# Antibody Fv variants against a bacterial YCII-related domain-containing protein

Target sequence: MMHAITLTYLRSEEEISAHLEAHKQWLMRGIKEGKILFAGPVDNHAGGFILMRGNDKPLIHAFLQEDPFIEHNIAEAVLLSFEPLLCAQGVPVAWADKAKFI

Starting Fv, with its heavy chain (HC) and light chain (LC) each numbered sequentially: VH: QVQLVQSGAEVKKPGASVKVSCKASGYTFTSYLINWVRQAPRQGLEWMGMINPKNGVARYAQKFKDRVTMTRDTSTSTVYMELSSLRSEDTAVYYCARRDPIFTPGSYTDYWGQGTLVTVSS VL: DIVMTQTPLSLSVTPGQPASISCRSSESLLRAGGINLLYWYLHKPGQPPQLLIYLASNRQSGVPDRFSGSGSGTDFTLKISRVEAEDVGVYYCMQSLRLPFTFGGGTKVEIK

Co-folded model of the target and the binder:
């Protein structure tokens, strides 16, 4: 199961910058634990995007609550979950174990 | 069975302070924000501020910044809103409300306390 | 502060007929991912406020499908496809883009 997370920034660039290092450390932990597959800013400086993998939605929600941007109300998130059913060649099978590779 | 149960109605004189409590149950207290919203007679809803119970950090509407303090006690799963230097225009029903900053389409729910009437009169 | 303007101020609706409430914000509420930071609440007499719609168009769990939200940017609409007696109360839009969070002035819905 995959989870698309859109982060929306709610505070000034100064407040965002004050928590950015802690946010990056949280991201790196999620990547190292195999929870976060991709993370990056959105082009309009208004937020970020995170793609996560995991079969337990409550655990994904709990992990998001530990994000310093969520914890300090720098950002809010929209969490959309889906099961990959179609997948391009070259994607690791473990990421899309129920998908048809085309 | 998420519940937010607020303290009872209060009558205060101008210049006094009031401290309204909001006891949370049925969920992990430190995982969600608590907003405070009030409604004066014949008026609309007005946001006063919010607190994160995990770290105790609050954010206030500028209008109230010098008179409002929001605190929490994690051992009793209770948040408090204290409003000082009361005026007659502070007569209102005061609500606490849970906010999840992580929105999940199809399953998102909010919860409100029953409200606390505070009357400020001479 | 972001000013939220609701119209109309009140509606008197025959049961079973549709209702439509407009909300306009003084600045765009549209953010990354096509997300609008707009909410609709119903405040029934004798009850606390109740969230109906979050992020402009998503119903809270348990809200009947006769309620729908639409719009983007600065202009938003709440529609009730068939008004029922239990829908009586004051409807508020709210924004969460900037502190303080601000509500519209409210729209009172009555049954005639």
């Amino acid at each position: 199961m995959m989870h698309a997370i859109t982060l929306t920034y709610l505070r000034s660039e100064e407040e965002i910058s004050a928590h950015l290092e802690a946010h990056k450390q949280w991201l790196m932990r999620g990547i190292k634990e195999g929870k976060i597959l991709f993370a990056g800013p959105v082009d309009n400086h208004a937020g970020g995007f995170i793609l996560m993998r995991g079969n337990d939605k409550p655990l994904i929600h709990a992990f998001l609550q530990e994000d310093p941007f969520i914890e300090h109300n720098i950002a809010e998130a929209v969490l959309l979950s889906f099961e990959p059913l179609l997948c391009a060649q070259g994607v690791p099978v473990a990421w899309a174990d129920k998908a048809k590779f085309i | 069975q998420v519940q937010l149960v607020q303290s009872g109605a209060e009558v205060k004189k101008p210049g006094a302070s009031v401290k309204v409590s909001c006891k949370a149950s049925g969920y992990t207290f430190t995982s969600y924000l608590i907003n405070w919203v009030r409604q004066a007679p014949r008026q609309g809803l007005e946001w006063m501020g919010m607190i994160n119970p995990k770290n105790g950090v609050a954010r206030y509407a500028q209008k109230f910044k010098d008179r409002v303090t929001m605190t929490r006690d994690t051992s009793t799963s209770t948040v408090y809103m204290e409003l000082s230097s009361l005026r007659s225009e502070d007569t209102a029903v005061y609500y606490c409300a849970r906010r999840d900053p992580i929105f999940t389409p199809g399953s998102y729910t909010d919860y409100w306390g029953q409200g606390t009437l505070v009357t400020v009169s001479s | 502060d972001i000013v939220m303007t609701q119209t109309p101020l009140s509606l008197s609706v025959t049961p079973g007929q549709p209702a439509s409430i407009s909300c306009r914000s003084s600045e765009s509420l549209l953010r990354a991912g096509g997300i609008n930071l707009l909410y609709w609440y119903l405040h029934k007499p004798g009850q606390p406020p109740q969230l109906l719609i979050y992020l402009a168009s998503n119903r809270q769990s348990g809200v009947p499908d006769r309620f729908s939200g639409s719009g983007s940017g600065t202009d938003f609409t709440l529609k009730i496809s068939r008004v029922e007696a239990e829908d009586v109360g004051v409807y508020y839009c709210m924004q969460s883009l900037r502190l303080p969070f601000t509500f519209g002035g409210g729209t009172k819905v009555e049954i005639k």

All structures and changes in binding described here were computed, and none was measured.

## Heavy-chain loops and the target's helical face

With HC M50N, the binder was predicted to grip the target better. The methionine in CDR-H2 had rested against N73 in a target loop, and asparagine formed a hydrogen bond with that residue instead. Pairing two amides probably suited this polar spot. The mutant became the parent sequence, the base for further edits.

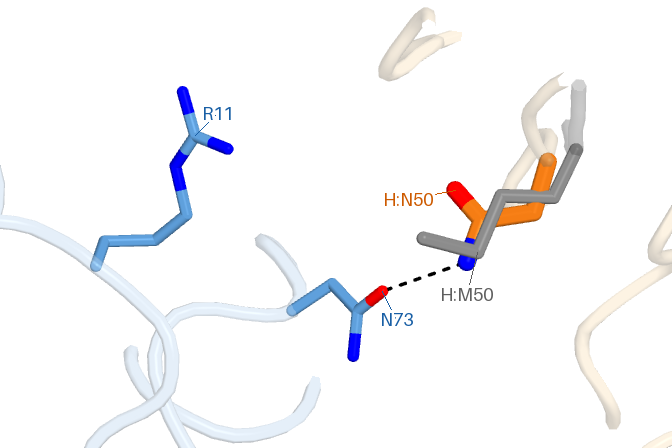
HC M50N beside target R11 and N73, with the old side chain in gray, the new one in orange and target residues in blue. Dashes in these pictures mark polar contacts in a single prediction; the text follows the consensus of the predictions, so the two can differ.

HC Y32I was flagged as probably binding far more loosely than the parent sequence. The CDR-H1 tyrosine had only grazed target H61 and Q65, yet the mutant could not be placed reliably on the target. Such light contacts did not explain so large a loss, and the tyrosine stayed.

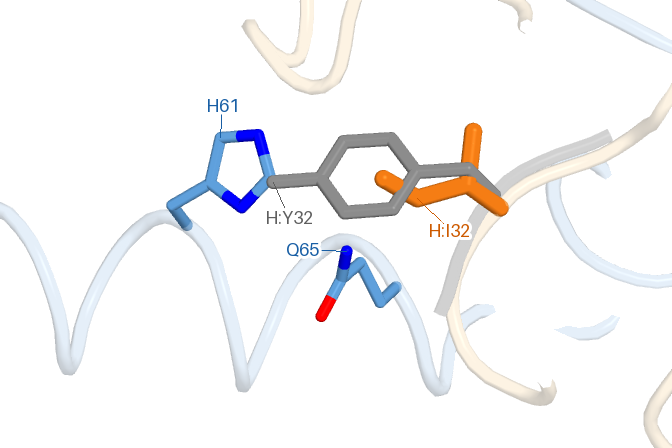
HC Y32I laid onto the parent's pose, with target H61 and Q65.

Applied to the parent sequence, HC R59S + HC I102Y strongly disfavored predicted binding. In CDR-H2, HC R59 had made a salt bridge to target E15 and a hydrogen bond to the backbone of target H72. In CDR-H3, HC I102 had nestled among target H61, L64, Q65, I70, A77 and L79. No dependable pose emerged for the mutant. Serine may have lacked the reach, or tyrosine may have been too bulky, but the effects could not be separated. Both edits were dropped.

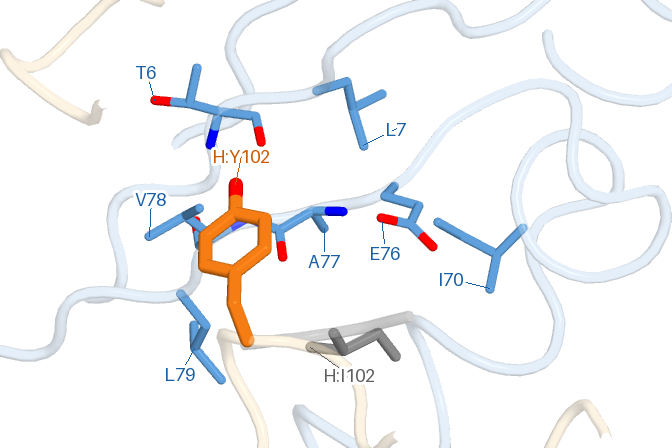
HC I102Y laid onto the parent's pose, with target T6, L7, I70 and E76 to L79.

Modelling HC I102T suggested much poorer binding and left the pose uncertain. Threonine branches like isoleucine but is shorter and carries a hydroxyl. It probably filled the largely nonpolar cleft between the target's helix and strand poorly, so isoleucine was retained.

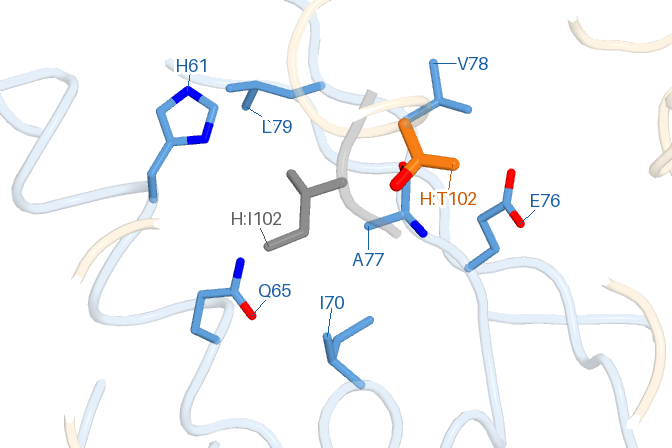
HC I102T among target H61, Q65, I70 and E76 to L79.

## CDR-L3, CDR-H3 and CDR-L1 along the target strands

As for LC F101I, the binder ended up with worse predicted binding. The CDR-L3 phenylalanine had leaned on target L10, whereas isoleucine held no consistent contact. Packing also disappeared between HC P101 and target E76, LC L37 and target T8, and LC L55 and target V78. Hydrophobicity alone seemed insufficient without the ring's reach, and the edit was set aside.

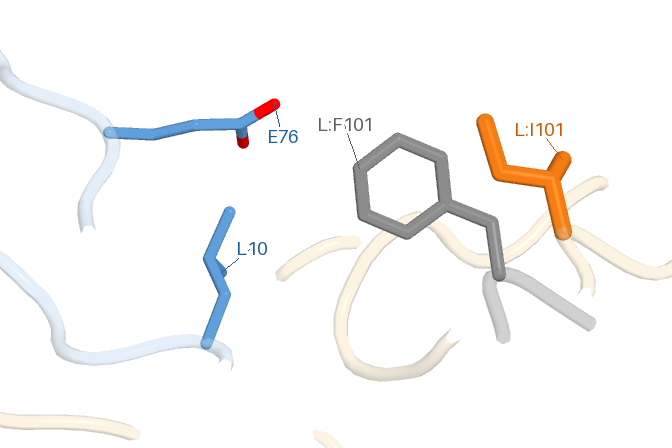
LC F101I with target L10 and E76.

With HC D100H + LC I35L, the binder was expected to grip the target far worse. HC D100 in CDR-H3 had hydrogen-bonded to target H61, while LC I35 in CDR-L1 had covered target strand residues T6 and V78. The pair removed a negative charge and moved an aliphatic branch point. With no trustworthy complex and neither edit tried alone, the cause remained open, and neither was kept.

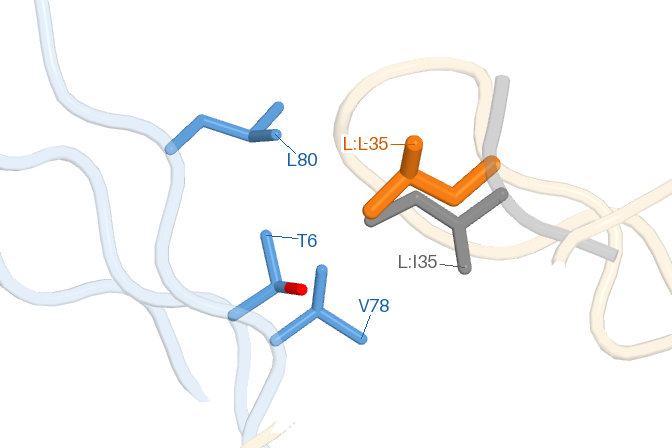
LC I35L with target T6, V78 and L80.

LC F101R came out as probably looser than the parent sequence in the prediction. Arginine gained a salt bridge to target E76 but gave up the contact with target L10. LC L99 also lost its packing on that leucine, and HC P101 and HC P105 lost theirs on target E76 and V78, respectively. The new charge pair apparently did not repay the lost packing, so phenylalanine remained.

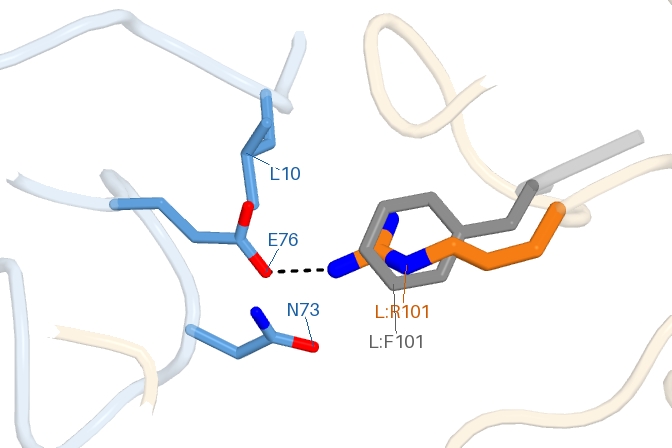
LC F101R with target L10, N73 and E76.

Introduced into the parent sequence, HC P101R was computed to disfavor binding heavily. This CDR-H3 proline had sat against target I70 and E76 and shared a backbone hydrogen bond with target A77. The mutant had no clear binding orientation and was discarded. Proline's compact, rigid ring plausibly shaped the loop for pairing with the strand in a way that a long, flexible arginine could not.

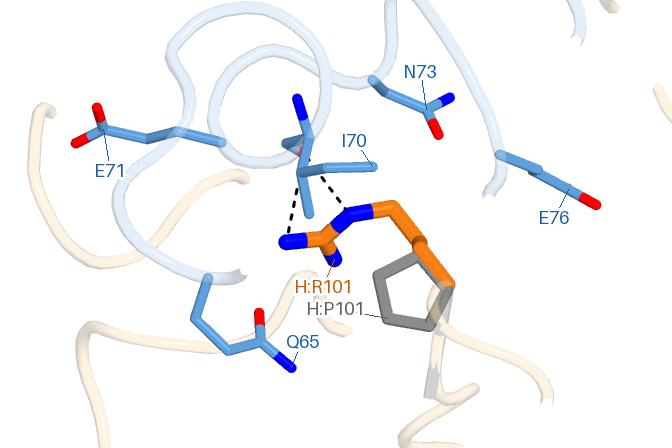
HC P101R with target Q65, I70, E71, N73 and E76.

## CDR-H2 and CDR-L1 on the flanks

The calculation for HC N50R suggested much poorer binding. The hydrogen bond to target N73 gave way to one with the backbone of target I70, and the binder shifted. HC K54 switched its salt bridge from target E71 to E66, HC N52 lost its bond to the target E71 backbone, and HC R59 lost target E15. New contacts, including one from HC N55 to target E71, did not compensate. Arginine seemed too long to fit without displacing CDR-H2 and was not adopted.

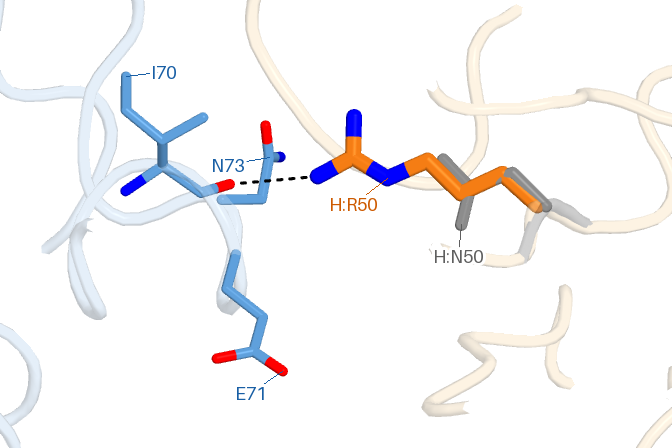
HC N50R with target I70, E71 and N73, the old binder laid onto the new pose.

As for HC N55Y + LC A32Y, predicted binding ended up far worse. HC N55 had hydrogen-bonded to the backbone of target E71. LC A32 had touched target V42 and bonded through its own backbone to target D43. Either large ring could have crowded these close contacts, but the mutant gave no reliable pose to show which. The parent sequence stood.

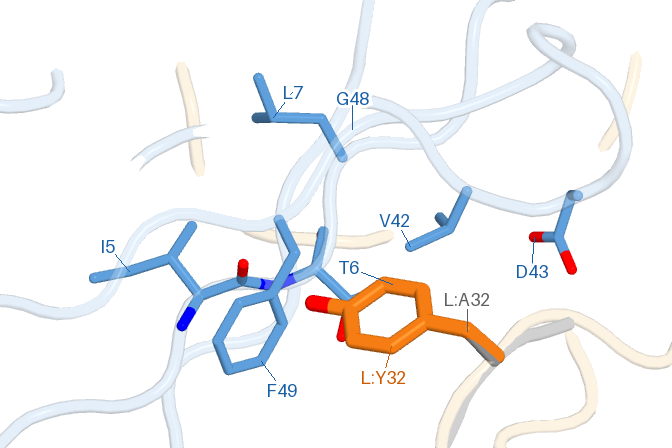
LC A32Y laid onto the parent's pose, with target residues including T6, V42, D43 and F49.

With LC A32K, the modelled grip was far weaker. Lysine left target V42 and D43 to lie against target N44 and A46, with a backbone hydrogen bond to N44. Despite some added packing elsewhere, the hydrogen bonds from HC S31 to target Q65 and from HC N50 to target N73 were lost, as was the contact of HC P105 with target V78. The small alanine probably let the whole Fv seat better, and it was kept.

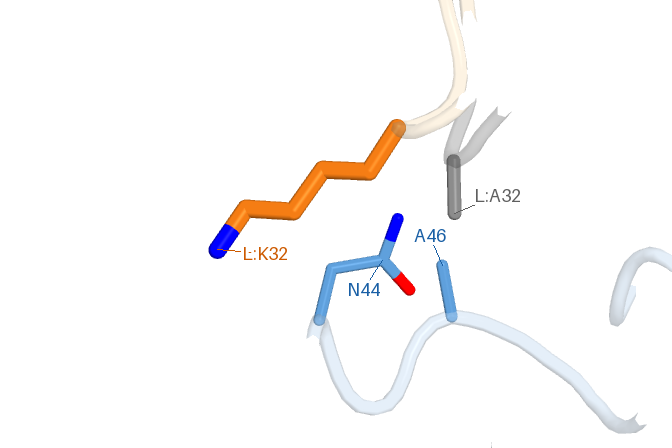
LC A32K with target N44 and A46, the old binder laid onto the new pose.

HC R59E was flagged in the model as probably looser than the parent sequence. Arginine had sat near the like charge of target R11, and glutamate turned that into a salt bridge. However, the bonds to target E15 and H72 went, along with those from HC N50 to target N73 and from LC L99 to the target L10 backbone. LC S96 gained one to target E76. Arginine's partners apparently outweighed the nearby repulsion, so it stayed.

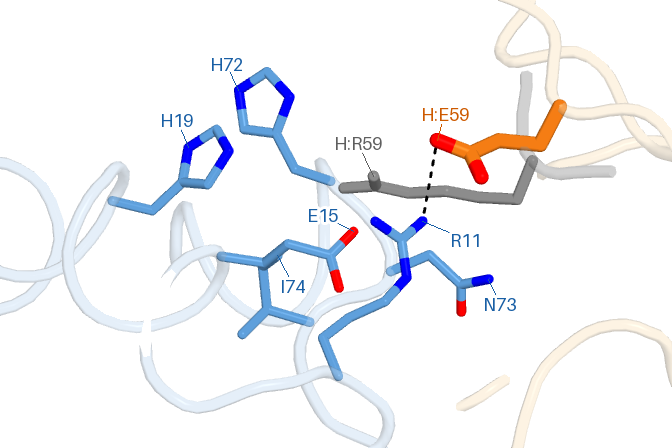
HC R59E with target R11, E15, H19 and H72 to I74.

Applied together, HC N50M + LC G33L favored predicted binding, and this mutant became the parent sequence. Methionine went back to packing against target N73, which HC R59 now also touched, while HC I102 lost contact with target L79. In CDR-L1, where glycine had made no lasting contact, leucine reached target strand residues T6 and F49. The mutant differed from the starting Fv only by LC G33L, so its advantage over the start belonged to leucine, probably through added nonpolar burial. Whether restoring methionine helped was not tested separately.

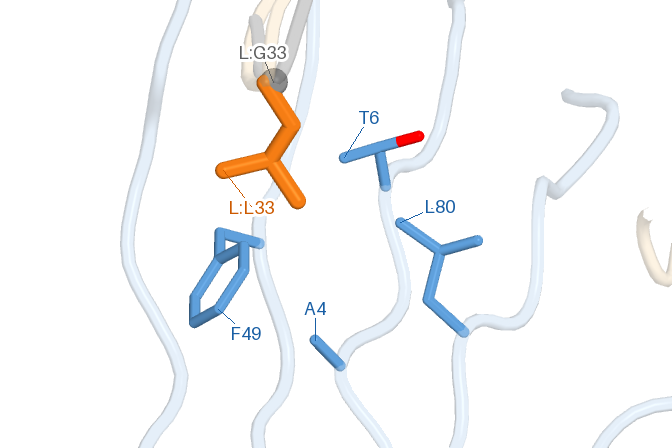
LC G33L with target A4, T6, F49 and L80.

## Heavy-chain contacts from target Q65 to L79

Modelling HC S31T suggested essentially unchanged binding. Both residues at this CDR-H1 position hydrogen-bonded to target Q65 through the backbone, which probably made the extra methyl group unimportant. Serine was carried forward.

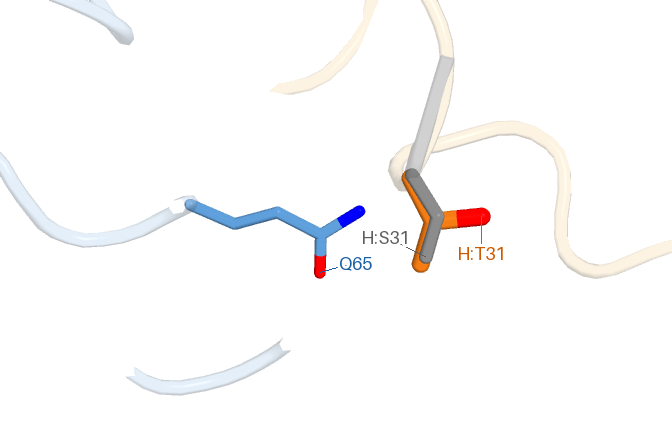
HC S31T beside target Q65.

As for HC F103Y, the binder was predicted to bind worse. Tyrosine preserved the CDR-H3 backbone hydrogen bonds to target A77 and L79 and the packing against target V78, so the contacts did not explain the loss. The added hydroxyl may have been poorly accommodated. The edit was dropped.

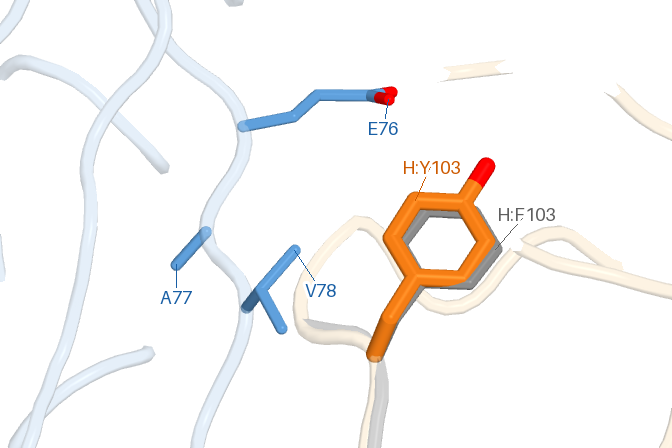
HC F103Y with target E76, A77 and V78.

With HC K54W, the computed grip was much worse. The CDR-H2 salt bridge to target E71 was reduced to simple packing. Contacts also vanished between HC R59 and target N73, LC R31 and target D43, and LC A32 and target V42. A bulky neutral ring was probably a poor substitute for a positive charge beside this acidic helix, and lysine remained.

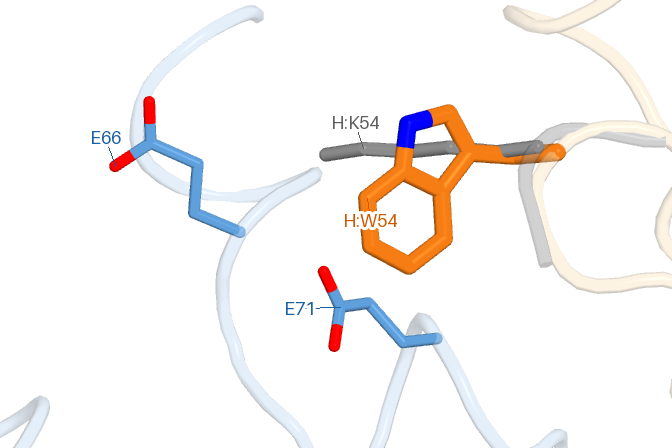
HC K54W with target E66 and E71.

HC F103I was flagged by the prediction as probably tighter than the parent sequence, and replaced it. Isoleucine kept both backbone bonds to target A77 and L79, although it lost the ring's contact with target V78. New packing appeared between HC R99 and target E76, HC I102 and target L79, and LC R98 and target L10. A smaller, beta-branched residue favors an extended backbone and may have let CDR-H3 settle closer along the strand.

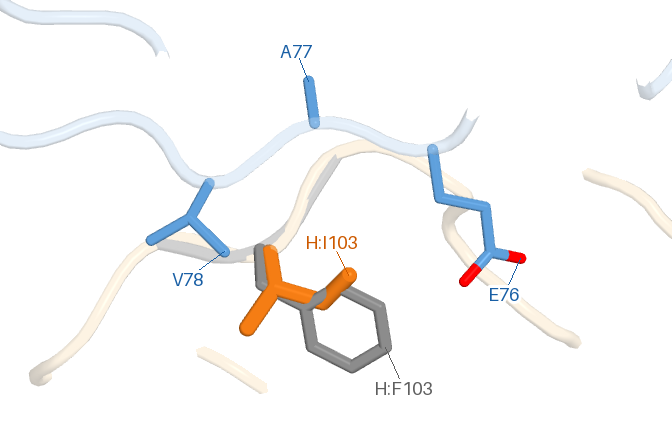
HC F103I with target E76, A77 and V78.

Applied to that parent sequence, HC N52T + HC V57I was about neutral for predicted binding. Threonine traded a hydrogen bond to the target E71 backbone for one to target N73, while isoleucine rested on target H72 as valine had. Packing against target R11 passed from LC L99 to HC R59. The two CDR-H2 edits may have been individually mild or may have cancelled out, and they were not carried forward.

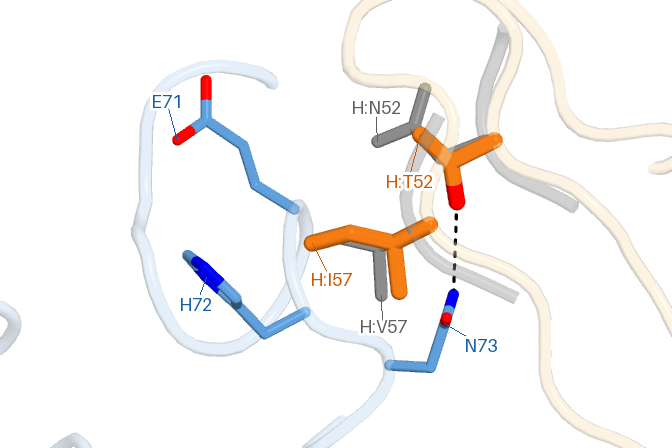
HC N52T + HC V57I with target E71, H72 and N73.

## The whole interface

The best design was the starting Fv with HC F103I + LC G33L. It was predicted to bind far better than the start, and its interface was modelled with confidence.

Final sequence: VH: QVQLVQSGAEVKKPGASVKVSCKASGYTFTSYLINWVRQAPRQGLEWMGMINPKNGVARYAQKFKDRVTMTRDTSTSTVYMELSSLRSEDTAVYYCARRDPIITPGSYTDYWGQGTLVTVSS VL: DIVMTQTPLSLSVTPGQPASISCRSSESLLRALGINLLYWYLHKPGQPPQLLIYLASNRQSGVPDRFSGSGSGTDFTLKISRVEAEDVGVYYCMQSLRLPFTFGGGTKVEIK

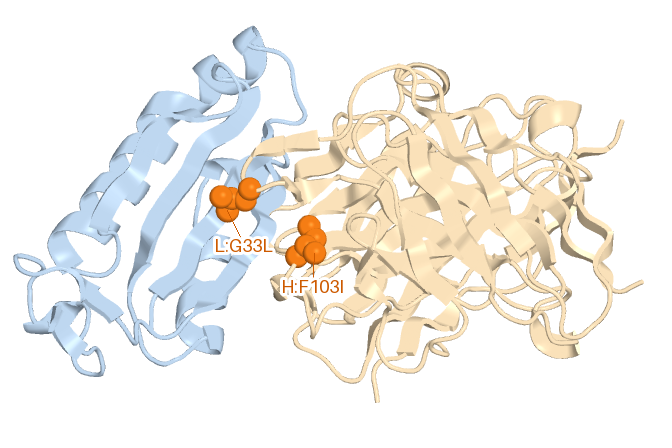
The final complex, with the target in pale blue, the binder in pale orange and the side chains that differ from the start as orange spheres.

The predictions favored a CDR-H3 that paired its backbone with target A77 and L79. That meant proline at HC 101, isoleucine in the cleft at HC 102, and isoleucine rather than an aromatic ring at HC 103. On the light chain, they favored a small residue at LC 32, leucine at LC 33 against target T6 and F49, and phenylalanine at LC 101 against target L10. In CDR-H2, they favored positive charges at HC 54 and HC 59, facing target E71 and E15, and asparagine or methionine at HC 50 beside target N73.

Conservative edits were tolerated at HC 31 and, as a pair, at HC 52 and HC 57. The predictions argued against long charged side chains at HC 50, HC 101 and LC 32, hydroxyl-bearing residues at HC 102 and HC 103, and isoleucine in place of HC Y32. They also disfavored gaining a new salt bridge at the expense of established packing or hydrogen bonds.